Target, the N-terminal domain-containing GmrSD restriction endonuclease protein from Gammaproteobacteria (possibly just one domain): MINLDEFKPPYEVYIDKSTIYHFLSLNNEGALNFDQPYQRAYEWETKEQQAFLNSLLAGHDIGKVAVSAHETNPHLINVVDGKQRLTTGLKFFAGELPFLHEGKEWFFNNPKHFSLPDQRELKKRTLTQAMLAYKSGKGVSLVDQVDYFERINYSGKPLPKEHFEKLQVLRTQIEA

Starting binder, a nanobody: EVQLVESGGGLVQAGGSLRLSCVASGIPSGLKLAAWYRQPPGNERDWVATISEGSSDYADSVKGRFTVSRDNAKNTLYLQMNSLEPEDTATYYCWDFMKLIWGQGTLVTVSS

Structure prediction before any mutation:
């Protein structure tokens, strides 16, 4: 007989909604850490970027972001998953990445492109937030962050072989 | 508008007691997973206590002296601090894990 407790990770996952604006505010305060060793570099190209922006403008589900308090610095929050989405959103809201539509470039910070009320509305778009924490409330360890990352990124399709191999080397280094 | 506001800090003699409050507004889910931290003068912010649904946990340095509790009807987190020592002197902060926000802090000074 299957014992479900054998499959439970040592951490809890708390699901809520948050606005993309809240994450923008955290980033402006220097509170977000995107550079955990299991993360890939920002690698979305125009196709992925524009698909994300289309969903953002439409008010469609823009996905999930997983976070955990930093292991030792209470002012930092690790972005465990969703780096590509958040980075794309940050670039758009900073006016660095335009939305491409009808052969034109549309920049968020230009009021002739997006009215001030629409700018306010777009900042309020919501995403699903997963908070990873131990029962003590402490941020989860790097090993457990890697465990979560692997679990959610392997559902449906395997990661590229090179990335999967990188994660396994990382696990060996952490566990050594 | 999401806010956490701490109160109840002040000057107290060693051996005394204080009760801190953290009132939350704009958090529809309530304070499901919340914590108290403290920052002694010139030091880093340290974890004090966490409360979740059905459990609480404490730093070793405060276990047995401090009690965290919650009043869901008032959206308020409490920290009862007994047998206070000078090393408990710090600014005490409320933290909500779900909304990733801090309160502004309330100063506790314990004189010898």
């Amino acid at each position: 007989m299957i014992n479900l407790d054998e499959f439970k990770p040592p951490y809890e996952v708390y699901i809520d909604k948050s606005t993309i604006y809240h994450f923008l505010s955290l980033n402006n305060e220097g509170a977000l850490n995107f550079d955990q060793p299991y993360q890939r570099a920002y690698e979305w190209e125009t196709k992925e970027q524009q698909a994300f922006l289309n969903s953002l403008l439409a008010g469609h589900d823009i996905g999930k972001v997983a976070v955990s308090a930093h292991e030792t610095n209470p002012h930092l929050i690790n972005v465990v998953d969703g780096k590509q989405r958040l980075t794309t959103g940050l670039k758009f809201f900073a006016g660095e990445l335009p939305f491409l539509h009808e052969g034109k470039e549309w920049f968020f910070n230009n009021p002739k492109h997006f009215s001030l009320p629409d700018q306010r509305e777009l900042k309020k778009r919501t995403l699903t937030q997963a908070m990873l924490a131990y029962k003590s409330g402490k941020g989860v360890s790097l090993v457990d962050q890697v465990d979560y990352f692997e679990r959610i990124n392997y559902s449906g399709k395997p990661l590229p072989k090179e990335h999967f191999e990188k994660l396994q080397v990382l696990r060996t280094q952490i566990e050594a | 508008e999401v806010q956490l506001v701490e109160s109840g800090g002040g000057l107290v003699q060693a051996g005394g007691s204080l009760r801190l409050s953290c009132v939350a507004s704009g958090i529809p889910s309530g304070l499901k997973l919340a914590a108290w931290y403290r920052q002694p003068p010139g030091n880093e912010r340290d974890w004090v206590a966490t409360i979740s649904e059905g459990s609480s946990d404490y730093a070793d340095s405060v276990k047995g002296r401090f009690t965290v509790s919650r009043d869901n009807a008032k959206n308020t987190l409490y920290l009862q601090m007994n047998s206070l020592e000078p090393e408990d002197t710090a600014t005490y902060y409320c933290w909500d894990f779900m909304k990733l926000i801090w309160g502004q802090g309330t100063l506790v000074t314990v004189s010898s």

The site spans the target's strand residues Tyr14 to Lys17, Val67, Ala69, Ile77, Gln129, Met131 and Ala133, helix residues His22, Phe23 and Leu26, and loops around Pro74 and Ser136. Numbering runs sequentially along each chain rather than by an antibody scheme, and every swap is in the binder. All structures and outcomes here are computed, with nothing measured in a laboratory.

## Trial 1

Ser29 grazes the target's Asp16, Leu33 packs against its Tyr14, and Asp57 lies against its Ser136. How do Ser29Asp, Leu33Val and Asp57Phe together alter the modelled interaction?

Prediction: The interaction is diminished, and no reliable pose emerges. Asp29 may repel the target's Asp16, or valine may fall short of its Tyr14, but the effects cannot be separated. The starting design stays.

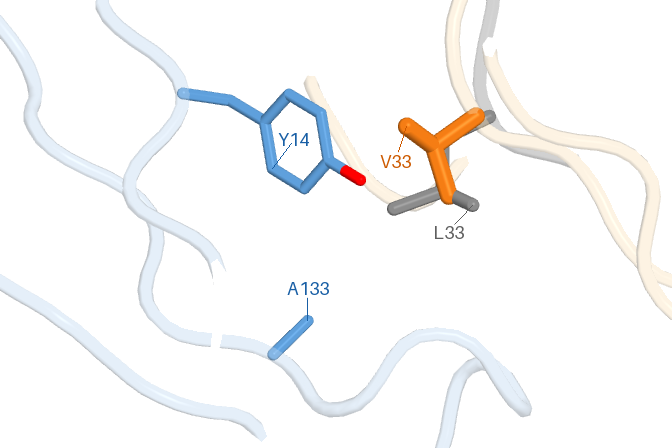
Leu33Val beside target Tyr14 and Ala133, with the old side chain gray, the new one orange and target residues blue. Here and below, any dashes link polar atoms that lie close in one sampled model; only those that persist from model to model count as bonds in the text.

## Trial 2

Phe97, in CDR3, rests on the target's Met131 and Gly137. What would you expect from Phe97Gln?

Prediction: Expect stronger binding, probably. Gln97 still meets the target's Met131 and forms a hydrogen bond to its Gly137 backbone, although Lys99 and Leu100 lose some contacts. A slimmer, polar side chain may suit this loop edge better than a ring. The swap is carried forward.

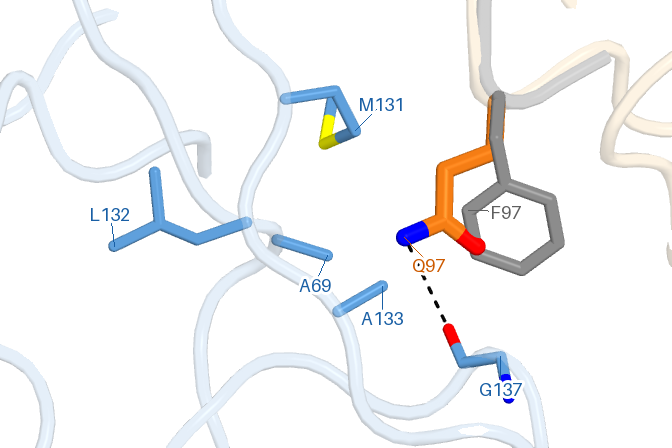
Phe97Gln among target Ala69, Met131, Ala133 and Gly137.

## Trial 3

In CDR2, Ser55 brushes the target's Lys135 and Asp57 packs against its Ser136. Comment on whether Ser55Met with Asp57His favours predicted binding.

Prediction: The pair disfavours binding. Met55 remains peripheral, while His57 lies against both target residues. These contacts do not explain the decline, and both swaps are dropped.

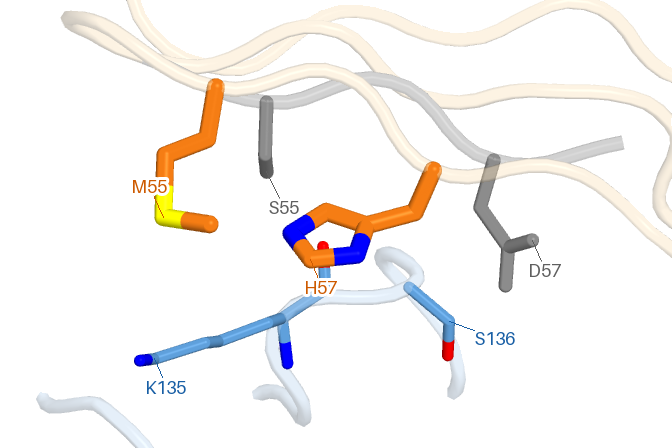
Asp57His and Ser55Met near target Lys135 and Ser136.

## Trial 4

Ser55 has only a glancing contact with the target's Lys135. True or false: Ser55Arg weakens predicted binding.

Prediction: False; binding barely shifts. Arg55 packs against the target's Lys135, and Lys99 regains a hydrogen bond to its Lys17 backbone. Neighbouring positive charges may offset the added contact. Ser55 stays.

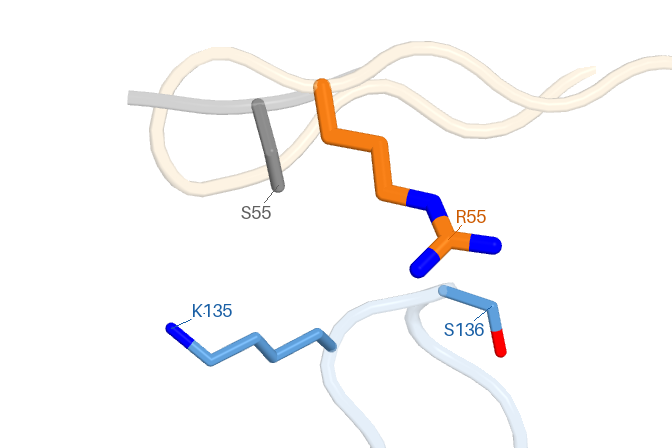
Ser55Arg near target Lys135 and Ser136.

## Trial 5

Lys32, in CDR1, has no lasting contact, while Thr50, in CDR2, sits against the target's Ser136 and Gly137. State how Lys32Arg with Thr50His alters the modelled interaction.

Prediction: The interaction is enhanced. Arg32 reaches the target's Tyr14 and hydrogen-bonds to its Ile15 backbone. His50 keeps the packing and bonds to the target's Ser136 backbone.

Elsewhere, Ser29 bonds to target Asp16, Glu53 meets target Tyr14 and Trp95 meets target Ala69, while Trp47, Asp57 and Met98 each lose a packing contact. Anchoring both strand and loop may explain the gain, though neither swap can be credited alone. Both are carried forward.

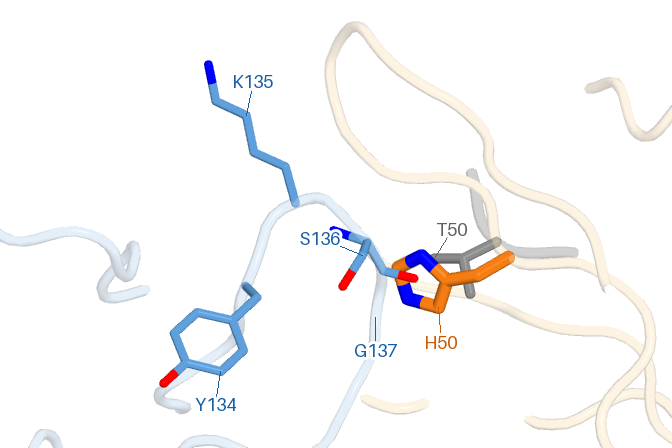
Thr50His beside target Tyr134 through Gly137.

## Trial 6

Ser29 bonds to the target's Asp16, and Arg32 holds its Tyr14 and Ile15. Met98, in CDR3, packs against target Tyr14 and Met131, its backbone bonding to target Gln129. What would you expect from Ser29Arg, Arg32Tyr and Met98Lys?

Prediction: Expect much weaker binding, with no dependable pose. Lysine would bring a charge into a largely nonpolar contact, but the other swaps could also disrupt the hold on the strand. None is kept.

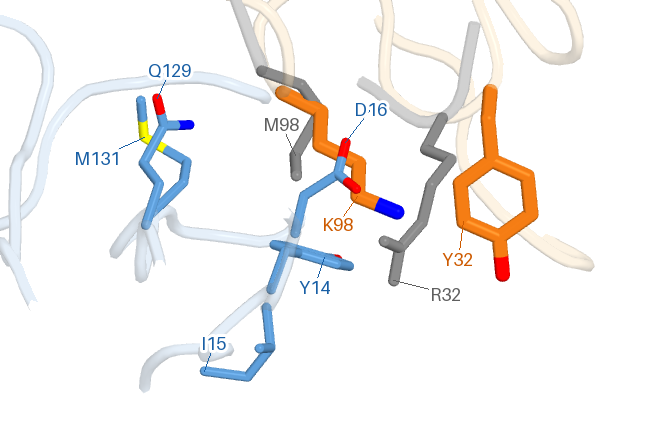
Met98Lys and Arg32Tyr near target Tyr14, Ile15, Asp16, Gln129 and Met131.

## Trial 7

Met98 lies against the target's Tyr14 and Met131. Does Met98Trp favour or disfavour predicted binding?

Prediction: It strongly disfavours binding, and the binder finds no convincing placement. Tryptophan is hydrophobic too, but its rigid double ring is probably too large for a space that flexible methionine fits. Met98 stays.

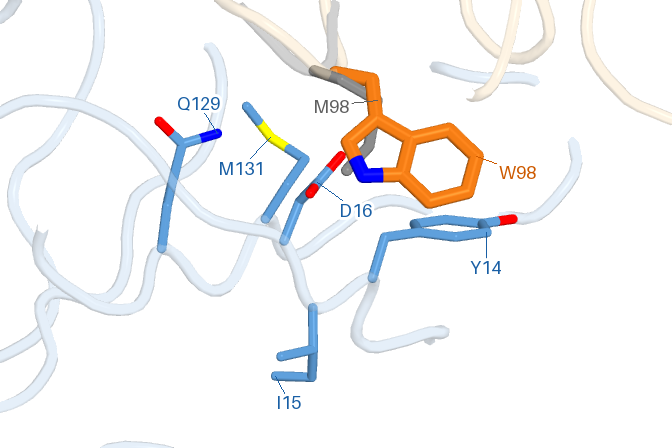
Met98Trp near target Tyr14, Asp16, Gln129 and Met131.

## Trial 8

In the best design so far, Gln97 packs against the target's Met131. True or false: the reversal Gln97Phe weakens predicted binding.

Prediction: True, it becomes far weaker, and the pose is uncertain. Glutamine shows no bond to the target's Gly137 in this background, so that bond cannot be the whole explanation. The ring may fit poorly, especially with His50 now against the same loop. Gln97 stays.

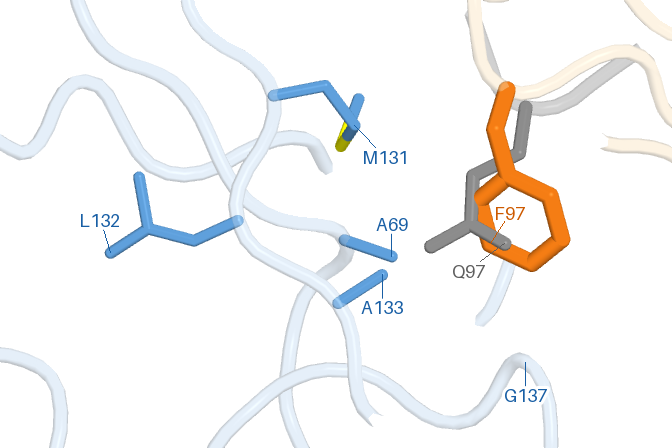
Gln97Phe among target Ala69, Met131, Ala133 and Gly137.

## Trial 9

Leu33 in CDR1 and Glu53 in CDR2 both press on the target's Tyr14. How do Leu33Lys and Glu53Asp alter the modelled interaction?

Prediction: The interaction is greatly diminished, leaving no trustworthy pose. One swap charges a nonpolar contact and the other shortens a side chain, so either could loosen the grip on the tyrosine. Both are discarded.

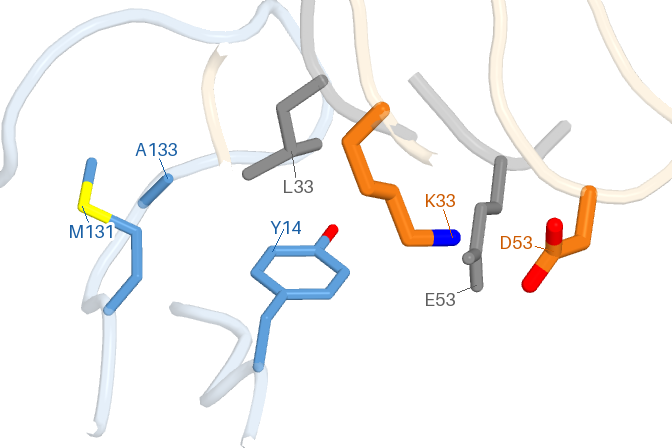
Leu33Lys and Glu53Asp near target Tyr14, Met131 and Ala133.

## Trial 10

Met98 meets the target's Tyr14 and Met131 and makes a backbone bond to its Gln129. What would you expect from Met98Gly?

Prediction: Expect far weaker binding, without a settled pose. Glycine could still make the backbone bond, but it offers no side chain for packing and may loosen CDR3. Together with the tryptophan result, this suggests a need for intermediate size. Met98 stays.

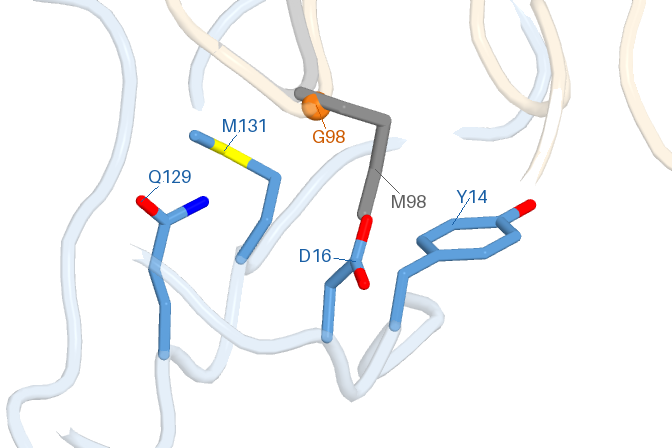
Met98Gly near target Tyr14, Asp16, Gln129 and Met131.

## Trial 11

Leu33 rests on the target's Tyr14, and Ser55 now hydrogen-bonds to its Lys135 backbone. Comment on the predicted effect of Leu33Trp with Ser55Lys.

Prediction: The pair heavily disfavours binding, and no firm placement results. Arginine was tolerated at 55 in an earlier background, so crowding by Trp33 seems the likelier cause, though losing serine's bond may contribute. Neither is kept.

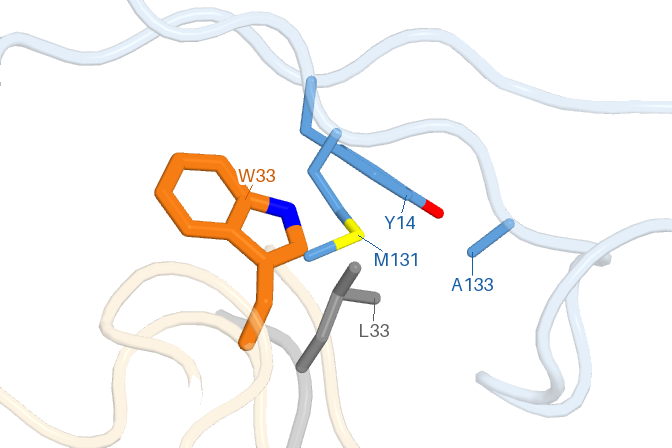
Leu33Trp near target Tyr14, Met131 and Ala133.

## Trial 12

Arg32 and Leu33 both contact the target's Tyr14, Arg32 bonds to its Ile15 backbone, and Ser55 to its Lys135 backbone. True or false: Arg32Lys, Leu33Ile and Ser55Thr weaken predicted binding.

Prediction: False; binding hardly moves. Lys32 loses steady contact and Thr55 only skims the loop, but Ile33 packs against the target's Tyr14 and Gly137. His50 shifts its bond from target Ser136 to Gly137, Ser29 loses its bond, and Trp47 and Met98 regain packing.

Isoleucine probably works because it preserves leucine's size and nonpolar character, and Arg32's contacts appear dispensable in this combination. The best design so far is unchanged.

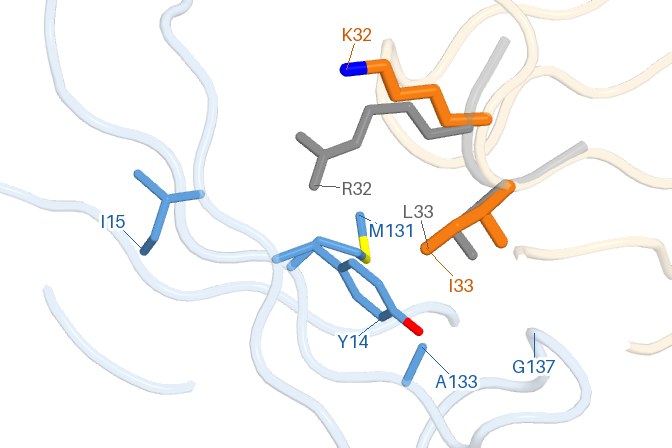
Leu33Ile and Arg32Lys near target Tyr14, Ile15, Ala133 and Gly137.

## Trial 13

Glu53 packs against the target's Tyr14. State how Glu53Phe alters the modelled interaction.

Prediction: The interaction is diminished. Two aromatic rings might seem natural partners, yet Phe53 makes no lasting contact with the target. Flexible glutamate may reach the tyrosine from an angle the ring cannot adopt. Glu53 stays.

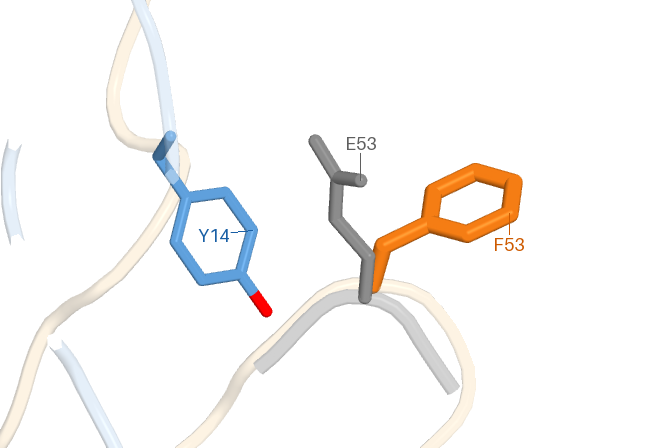
Glu53Phe near target Tyr14.

## Trial 14

Asp57 now only grazes the target's Ser136. What would you expect from Asp57Thr?

Prediction: Expect stronger binding, most likely. Thr57 packs against the target's Ser136 and hydrogen-bonds to its backbone, while His50 gives up its own bond there. A small, neutral hydroxyl side chain probably nestles against this loop more easily than a charged carboxylate or the rings tried earlier. The swap is carried forward.

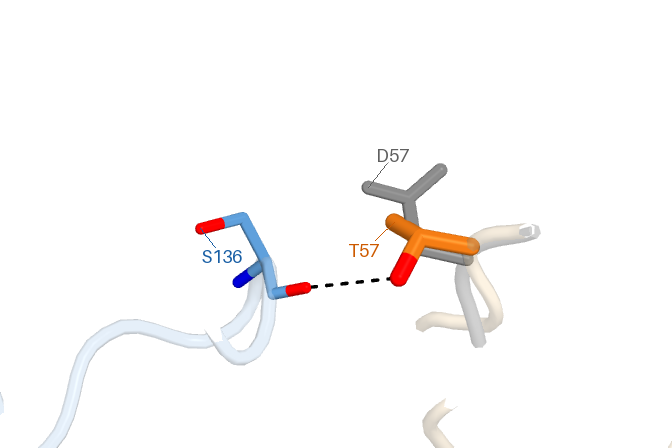
Asp57Thr beside target Ser136.

## Trial 15

Gly54, in CDR2, has no steady contact. Met98 packs against the target's Tyr14 and Met131 and bonds through its backbone to target Gln129. Do Gly54Ser and Met98Leu together favour predicted binding?

Prediction: They disfavour binding. Ser54 stays clear of the target, and Leu98 keeps methionine's contacts while adding target Asp16. His50 and Gln97 gain bonds to the target's Gly137 backbone and Trp47 meets its Lys138, but Ser29 and Arg32 lose their hold on the strand. That CDR1 loss may contribute, though the contacts give no clear verdict. Both swaps are dropped.

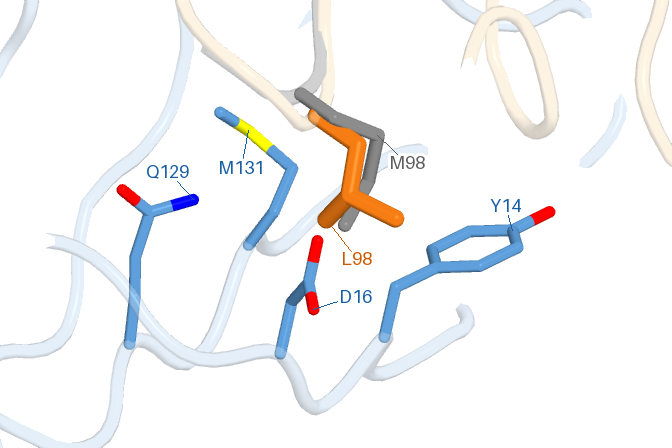
Met98Leu near target Tyr14, Asp16, Gln129 and Met131.

## Trial 16

Ser52, in CDR2, brushes the target's Lys135. In CDR3, Met98 meets target Tyr14, Gln129 and Met131, and Leu100 packs against target Leu26 and Ile77. True or false: Ser52Thr, Met98Leu and Leu100Ile weaken predicted binding.

Prediction: False, binding becomes stronger. Thr52 bonds to the target's Lys135 backbone, and Leu98 again adds target Asp16. Ile100 keeps leucine's partners, reaches target Met131 and makes a backbone bond to target His22. Leu33 gains target Ala133, and His50 and Gln97 bond to the target's Gly137 backbone.

Arg32 again loses its contacts, and Lys99 its bond to target Lys17. Closer nonpolar packing and a better-held loop may outweigh these losses, but no swap is isolated. All three are carried forward.

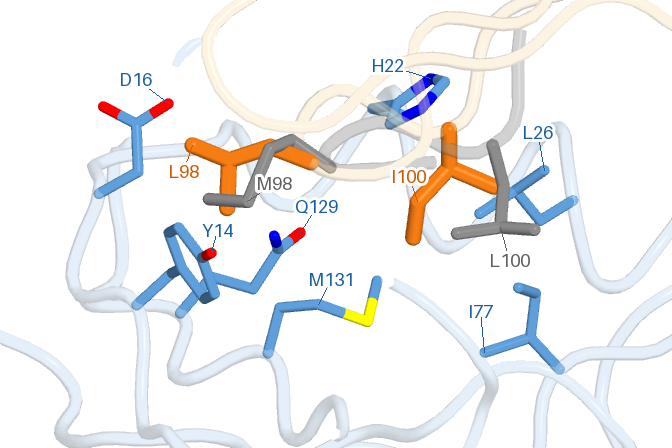
Leu100Ile and Met98Leu among target Tyr14, His22, Leu26, Ile77 and Met131.

## Trial 17

Gly54 still makes no lasting contact with the target. How does Gly54Ser alone alter the modelled interaction?

Prediction: It leaves the interaction essentially unaltered, and Ser54 makes no steady contact either. Since serine is tolerated here and Leu98 belongs to an improved design, the decline in trial 15 probably depends on the surrounding residues. Gly54 stays.

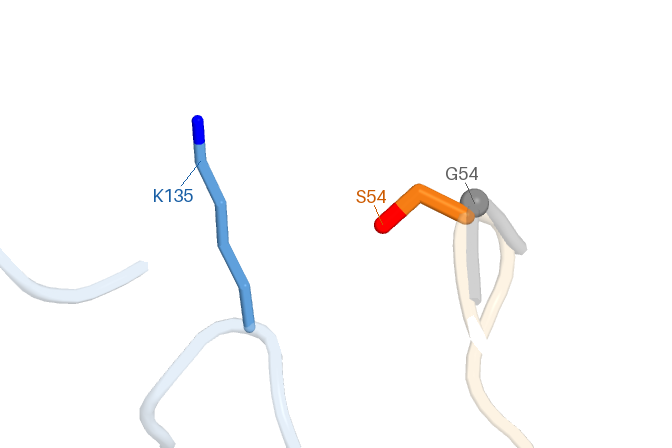
Gly54Ser near target Lys135.

## What the predictions favour

The best design overall comes from trial 16: EVQLVESGGGLVQAGGSLRLSCVASGIPSGLRLAAWYRQPPGNERDWVAHITEGSSTYADSVKGRFTVSRDNAKNTLYLQMNSLEPEDTATYYCWDQLKIIWGQGTLVTVSS

It carries Lys32Arg, Thr50His, Ser52Thr, Asp57Thr, Phe97Gln, Met98Leu and Leu100Ile. Its modelled interface is confident, and its predicted binding is far better than the starting design's.

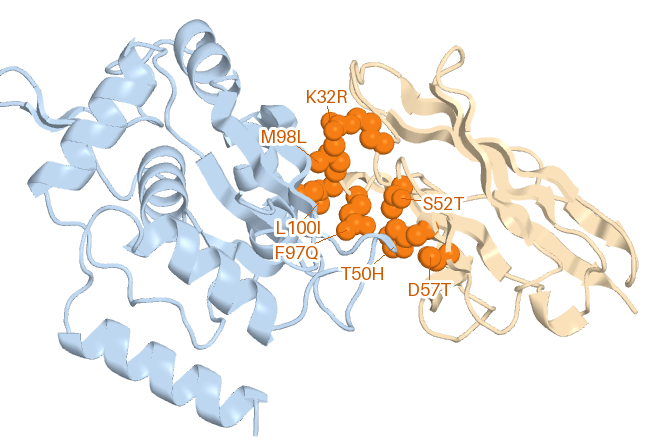
The whole final complex, with the target pale blue, the binder pale orange and side chains that differ from the start as orange spheres.

The predictions favour medium-sized nonpolar side chains against the target's strands and helix: leucine or isoleucine at binder position 33 against target Tyr14, leucine or methionine at 98 against target Tyr14 and Met131, and isoleucine or leucine at 100 against target Leu26 and Ile77.

Along the target's Lys135 to Gly137 loop, they favour neutral polar side chains that can bond to its backbone. Gln97 and Thr57 have the clearest support, each from a single swap, while His50 and Thr52 arrived with other changes. Positions 54 and 55 allow some variation, and Arg32 makes no steady contact in the end.

Several binder contacts were never varied, so their importance is untested: Lys99's salt bridge with target Asp16, Trp95 on target Ala69, and framework Tyr37, Trp102 and Arg45 on target Pro74 and His75.

The swaps to avoid are phenylalanine at 53 or 97 and tryptophan or glycine at 98. Lysine at 33 or 98, valine or tryptophan at 33, and rings at 57 are also suspect, though only from combined swaps. Against this target, the predictions favour side chains that fit the space over those that simply add bulk.